Q: The target is a type II toxin-antitoxin system RelE/ParE family toxin from Cyanobacteriota, or possibly one domain of it: MIKYQIKFKSSTAKEFKNLPSNIQKRVGEVLEKMRENPRISGVIKLQGDDKLYRIKVGDYRLVFEIDDSEKLIRITRVRHRQDVYKK

The starting binder is a nanobody: QVQLQESGGGLVQAGGSLRLSCTTSGFLSSGDTISWFRQAPGEEREFVGAIISSLDLTDYADSVKGRFTISRDNAKNTFYLQMNSLKTEDTAVYYCAKAGGFRLASNPDEYDYWGQGTQVTVSS

In silico complex, binder last:
Amino acid sequence: MIKYQIKFKSSTAKEFKNLPSNIQKRVGEVLEKMRENPRISGVIKLQGDDKLYRIKVGDYRLVFEIDDSEKLIRITRVRHRQDVYKK
Amino acid sequence: QVQLQESGGGLVQAGGSLRLSCTTSGFLSSGDTISWFRQAPGEEREFVGAIISSLDLTDYADSVKGRFTISRDNAKNTFYLQMNSLKTEDTAVYYCAKAGGFRLASNPDEYDYWGQGTQVTVSS
């Protein structure tokens, strides 16, 4: 089975670096599961955007796009729930 | 246990390029981070950059952004540091290091395994 490739936007790599270490670990584990199947339990599609999905990781939110034809998951945000919809 | 070996160091003129290799001799776990640090004589080890290999997620020190690139050869147990536009202040012994747990860390104390180092000397 071909796994999905994970890609981070450059700004999101910085967001990941700034996460608490326990959240980095949990996000990494979630992303590894998503490589097998990007629509794991807890993934929801965001209203108003055809390509954006979200999953909760503790008080943090992971926002991403799924491209099934390219087998690609693009991580667009990883932020505290209070900040996830800010620019 | 993973063992790390750097290679590819040498003498290069300022403005030049050099590619370092970090070869791993054991299995890497999906959450493993490979990083590059450097150390000039009398200085502490300085973070250069890191990659979480399974996520293709990189981070770089500000002093090397845009000049250095970390990459991986998926068919080999090898990571690379491509160094372009080299400056004399890049002169140092370069080390690769490994940590687990999806950590993207710049503090050398967070890394469990270290290579022996390879010398890079940039002449003006």
């Amino acid at each position: 089975m071909i796994k999905y490739q994970i890609k981070f936007k450059s700004s999101t790599a910085k967001e990941f670096k700034n996460l608490p270490s326990n959240i980095q670990k949990r996000v990494g584990e979630v992303l590894e599961k998503m490589r097998e199947n990007p629509r794991i339990s807890g993934v929801i599609k965001l209203q108003g955007d055809d390509k954006l999905y979200r999953i909760k990781v503790g008080d943090y939110r992971l926002v991403f796009e799924i491209d099934d034809s390219e087998k690609l998951i693009r991580i667009t945000r990883v932020r505290h729930r209070q900040d996830v919809y800010k620019k | 246990q993973v063992q790390l070996q750097e290679s590819g160091g040498g003498l290069v003129q300022a403005g030049g390029s050099l590619r370092l290799s970090c070869t791993t001799s054991g299995f890497l776990s999906s959450g493993d981070t490979i990083s590059w640090f450097r150390q000039a004589p009398g200085e502490e080890r300085e973070f250069v950059g890191a990659i979480i290999s399974s996520l293709d997620l990189t981070d770089y020190a500000d002093s090397v952004k845009g000049r250095f690139t970390i990459s991986r050869d998926n068919a080999k147990n090898t990571f690379y540091l491509q160094m372009n536009s080299l400056k004399t202040e890049d002169t140092a012994v370069y080390y690769c290091a490994k940590a687990g747990g999806f950590r993207l860390a710049s503090n050398p104390d967070e890394y469990d395994y270290w290579g022996q180092g390879t010398q890079v000397t940039v002449s003006s």

Where do they meet?

A: Mostly on target helices, which supply nonpolar Ala13, Phe16, Gly28 and Leu31 alongside polar or charged Lys17, Ser21, Gln24, Lys25, Glu29, Glu32 and Arg35. Ile6 on a strand and Phe8 in a loop complete the site. Numbering runs sequentially along each chain, without an antibody scheme. All structures and outcomes here are computed predictions, untested by experiment.

Q: What does the binder edit Leu55→Asp do in CDR2?

A: It ranks far lower than the start. Leucine rests against the target's Leu31, whereas the aspartate variant has no reliable predicted pose. Placing a charge against that hydrophobic surface is probably costly, so leucine stays.

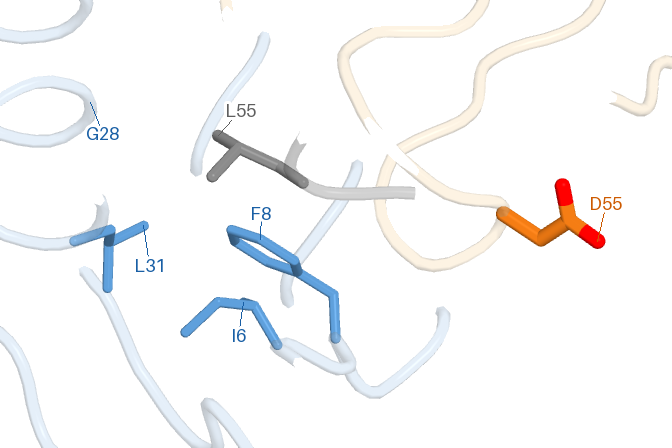
Leu55→Asp laid onto the earlier pose, with the old side chain gray, the new one orange, and target Ile6, Phe8, Gly28 and Leu31 blue. Here and below, any dashes link polar atoms that lie close in one sampled model; the description keeps to bonds found in a majority of the models.

Q: And Ser30→Arg, in CDR1?

A: That is predicted to be neutral and is not kept. Both residues lie against the target's Glu32, and arginine forms no salt bridge despite its opposite charge. Elsewhere, the binder's Ser54 gains a backbone hydrogen bond to target Arg35 and its Phe102 reaches Glu32, without evident benefit.

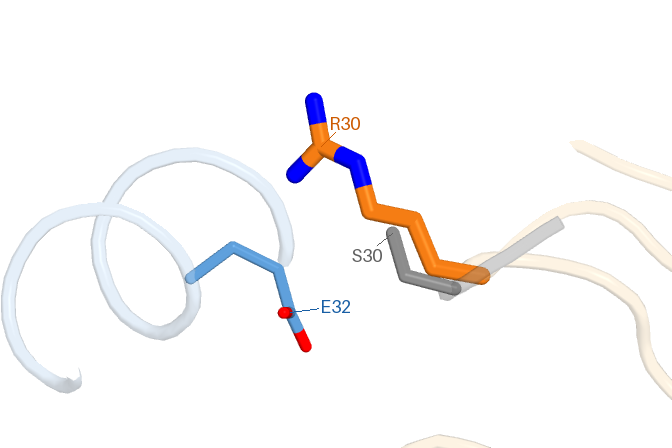
Ser30→Arg beside target Glu32.

Q: How does Leu57→Gly in CDR2 fare?

A: It is predicted to be strongly deleterious. Leucine nestles among the target's Phe8, Ala13 and Phe16, and with glycine the binder cannot be placed confidently. Removing the side chain likely leaves this hydrophobic patch uncovered.

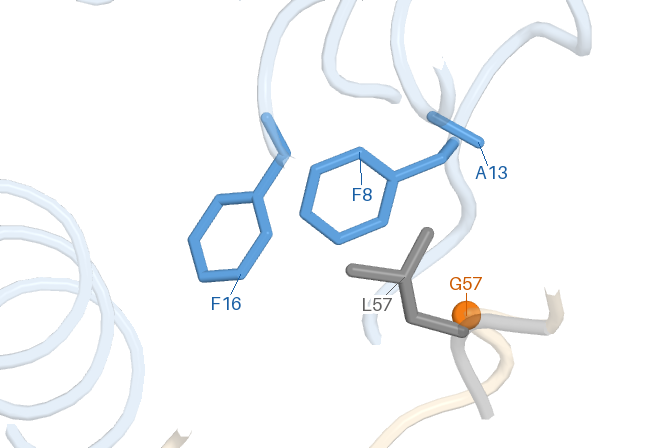
Leu57→Gly laid onto the earlier pose, with target Phe8, Ala13 and Phe16.

Q: What about Phe102→Glu in CDR3?

A: This trial ranks lower. The ring lies over the target's Gly28 and Glu29, while glutamate yields no dependable pose. Glycine leaves room on a helix for a flat ring; a carboxylate probably covers it poorly and may be repelled by Glu29.

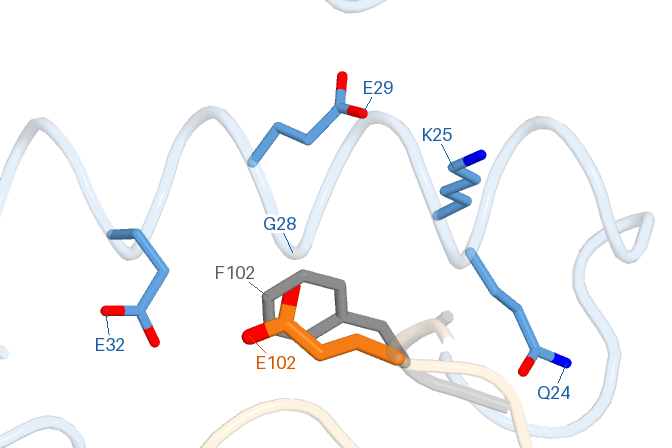
Phe102→Glu with target Gln24, Lys25, Gly28, Glu29 and Glu32.

Q: What happens with Ala105→Val, also in CDR3?

A: The ranking hardly moves. Alanine has no consistent target contact, and valine only grazes the target's Gln24. A salt bridge appears between binder Asp56 and target Lys7, but the start remains the best design so far.

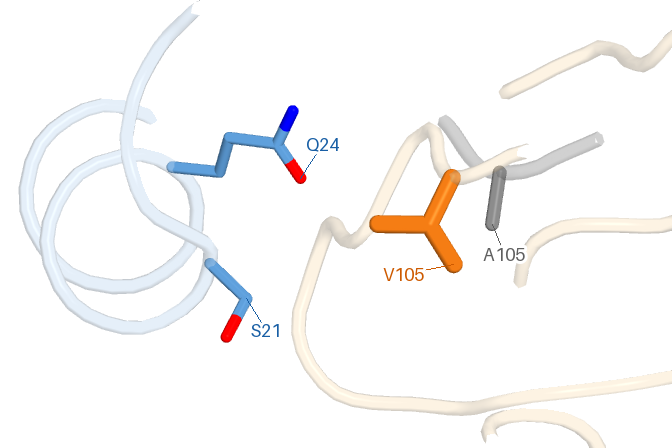
Ala105→Val near target Ser21 and Gln24.

Q: And Gly101→Tyr in that loop?

A: It is predicted to be beneficial and is carried forward. Glycine merely brushes the target's Lys25, whereas tyrosine leans against it. Its neighbours gain contacts too: Phe102 with target Glu32, Leu104 with Lys17, and Arg103 a hydrogen bond to Gln24. Replacing flexible glycine may steady the loop.

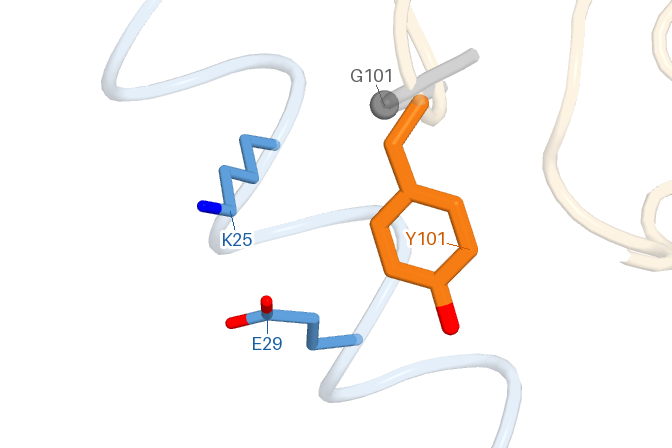
Gly101→Tyr with target Lys25 and Glu29.

Q: On that design, what does Leu104→Ser in CDR3 do?

A: It ranks far lower. Leucine sits against the target's Phe16 and Lys17 and makes a backbone hydrogen bond to Gln24. With serine the pose becomes uncertain, suggesting that a small polar group cannot replace this nonpolar packing.

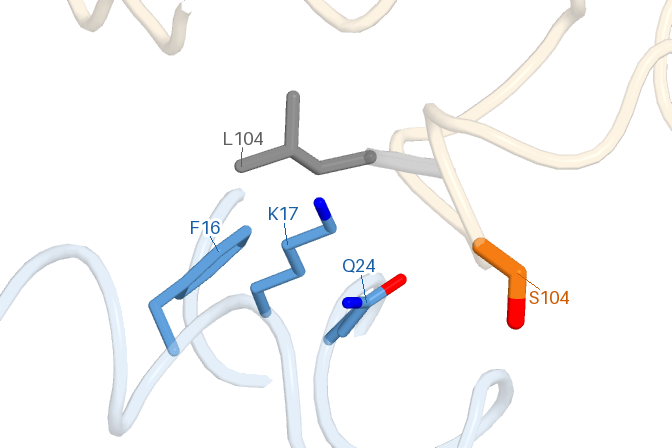
Leu104→Ser laid onto the earlier pose, with target Phe16, Lys17 and Gln24.

Q: How about Ala105→Thr next door?

A: This ranks higher, joining Tyr101 in the best design so far. Neither alanine nor threonine holds a steady contact with the target, so the contacts do not explain the gain.

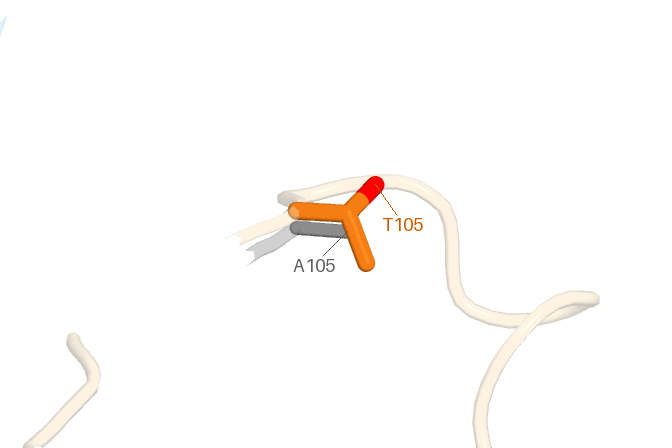
Ala105→Thr, with no target residue close enough to draw.

Q: And Leu104→Thr?

A: The prediction is strongly deleterious, so leucine stays. In place of leucine's contacts with target Phe16, Lys17 and Gln24, there is no trustworthy pose. Threonine has a methyl group that serine lacks, but it is probably still too short and polar.

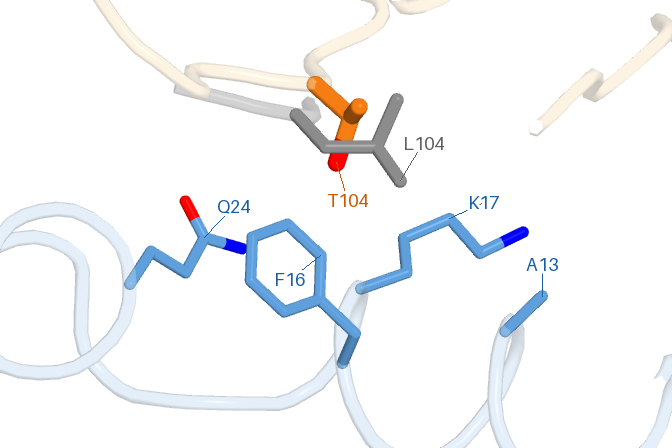
Leu104→Thr with target Ala13, Phe16, Lys17 and Gln24.

Q: Back in CDR2, what comes of Leu57→Phe?

A: It ranks far lower. The ring meets the same target residues as leucine: Phe8, Ala13 and Phe16. The binder's Ser54 and Tyr101 gain hydrogen bonds to target Arg35 and Glu32, respectively, but its Asp59 loses packing against Lys17. Taken with the glycine result, this suggests the patch suits leucine's particular size and shape.

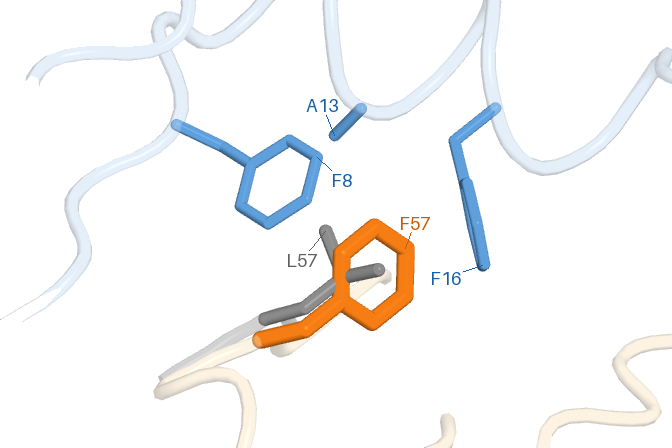
Leu57→Phe with target Phe8, Ala13 and Phe16.

Q: What does Ser106→Pro do in CDR3?

A: It is predicted to be deleterious. Serine only skims the target's Lys17, and proline presses against it more fully. That added contact does not explain the drop, though proline's rigid backbone may suit the loop poorly.

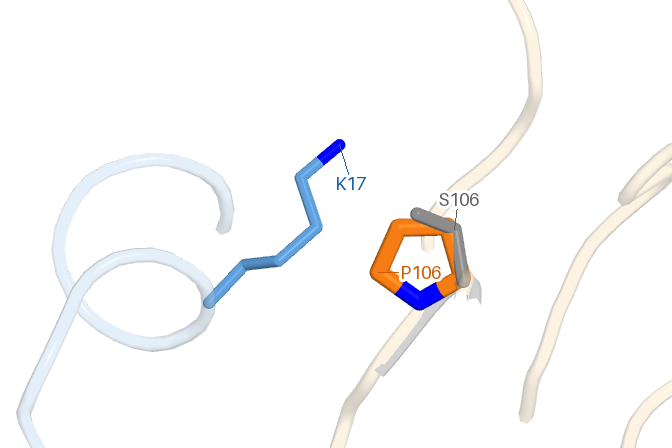
Ser106→Pro beside target Lys17.

Q: And Leu55→Trp?

A: That ranks far lower. Where leucine contacts target Leu31, tryptophan also reaches Ile6, Phe8, Phe16 and Gly28 and hydrogen-bonds to Glu32. The binder's Ile52 and Tyr101 gain packing on Phe16 and Lys25, respectively. However, its Ser54 loses a hydrogen bond to Glu32, and its Phe102 loses Lys25 and Glu29. The bulky ring may win contacts at the expense of more useful ones.

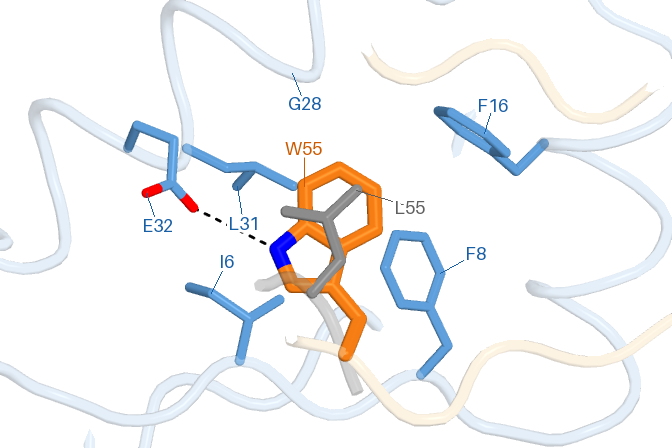
Leu55→Trp with target Ile6, Phe8, Phe16, Gly28, Leu31 and Glu32.

Q: How does Tyr101→Glu compare?

A: It ranks higher and is carried forward with Thr105. In the design being edited, tyrosine only grazes the target's Glu29; glutamate just brushes Lys25. A negative charge near that lysine might help, but no salt bridge appears, so the reason is uncertain.

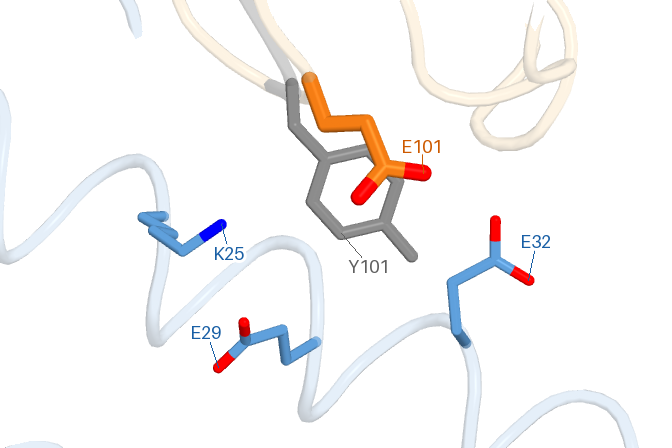
Tyr101→Glu with target Lys25, Glu29 and Glu32.

Q: What about Phe102→Arg beside it?

A: This edit is predicted to be strongly deleterious. Phenylalanine spans the target's Lys25, Gly28, Glu29 and Glu32, while arginine leaves the binder without a convincing pose. Both charges rank lower here, which suggests this helix face prefers an uncharged ring despite its acidic residues.

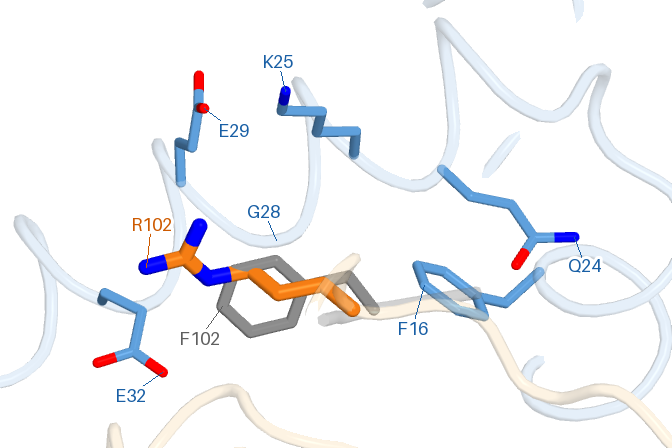
Phe102→Arg with target Phe16, Gln24, Lys25, Gly28, Glu29 and Glu32.

Q: And Leu55→Val?

A: It comes out neutral, and leucine is retained. Valine keeps the contact with target Leu31 and adds Ile6. The binder's Asp56 also meets Ile6 and hydrogen-bonds to its backbone, binder Ser54 settles against Glu32, and binder Leu57 loses Ala13. A modest aliphatic side chain seems sufficient here.

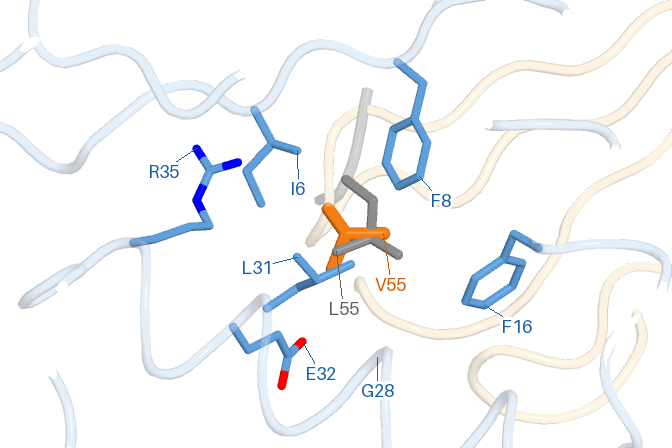
Leu55→Val with target residues including Ile6, Leu31 and Glu32.

Q: What does Ser54→Asp do in CDR2?

A: It ranks far lower. Serine hydrogen-bonds to the target's Glu32; with aspartate the binder adopts a different pose, in which this residue lightly touches Lys17. Repulsion between the two carboxylates plausibly disfavors the earlier arrangement.

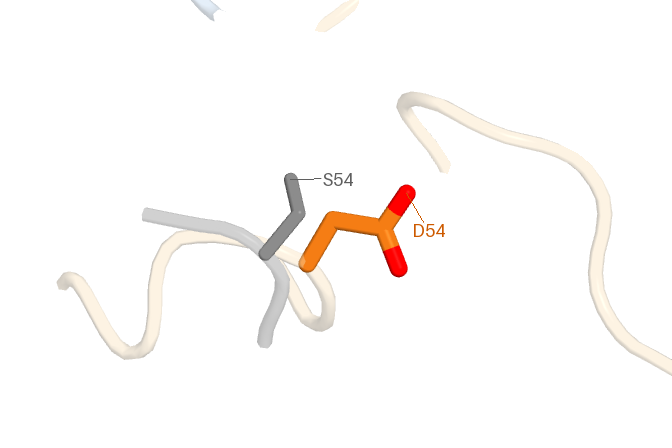
Ser54→Asp with the old binder laid onto the new pose and no target residue close enough to draw.

Q: Which design ranks highest overall?

A: The one carrying Gly101→Glu and Ala105→Thr, which ranks far higher than the start and has a confidently predicted interface: QVQLQESGGGLVQAGGSLRLSCTTSGFLSSGDTISWFRQAPGEEREFVGAIISSLDLTDYADSVKGRFTISRDNAKNTFYLQMNSLKTEDTAVYYCAKAGEFRLTSNPDEYDYWGQGTQVTVSS

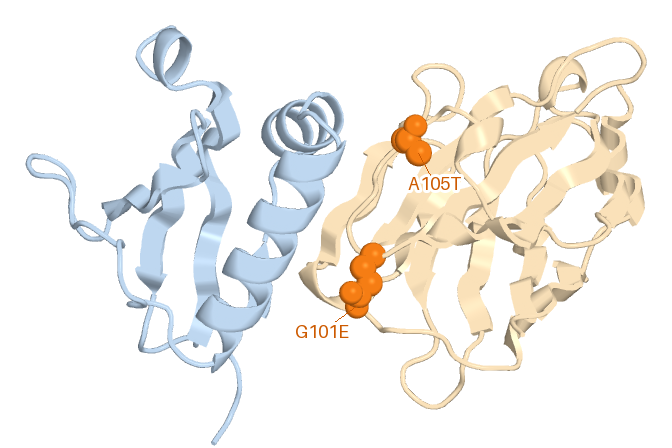
The final complex, with the target pale blue, the binder pale orange, and the changed side chains Glu101 and Thr105 as orange spheres.

Q: So what does this target want from a binder?

A: The predictions favor a closely fitted hydrophobic core. In CDR2, that means Leu57 against target Phe8, Ala13 and Phe16, and leucine or valine at 55 against Leu31. In CDR3, it means Phe102 across the helix around Gly28, and Leu104 against Phe16 and Lys17.

Polar contacts surround this core. Binder Ser54 hydrogen-bonds to target Glu32, Arg103 hydrogen-bonds to Gln24, and Asp59 forms a salt bridge with Lys17, though no trial edits the latter two binder positions. Glutamate at 101 and threonine at 105 are favored despite little or no direct contact.

The predictions argue against aspartate at 54 or 55, either charge at 102, small polar residues at 104, glycine at 57, larger aromatics at 55 or 57, and proline at 106. Extra contacts alone do not make a design rank higher.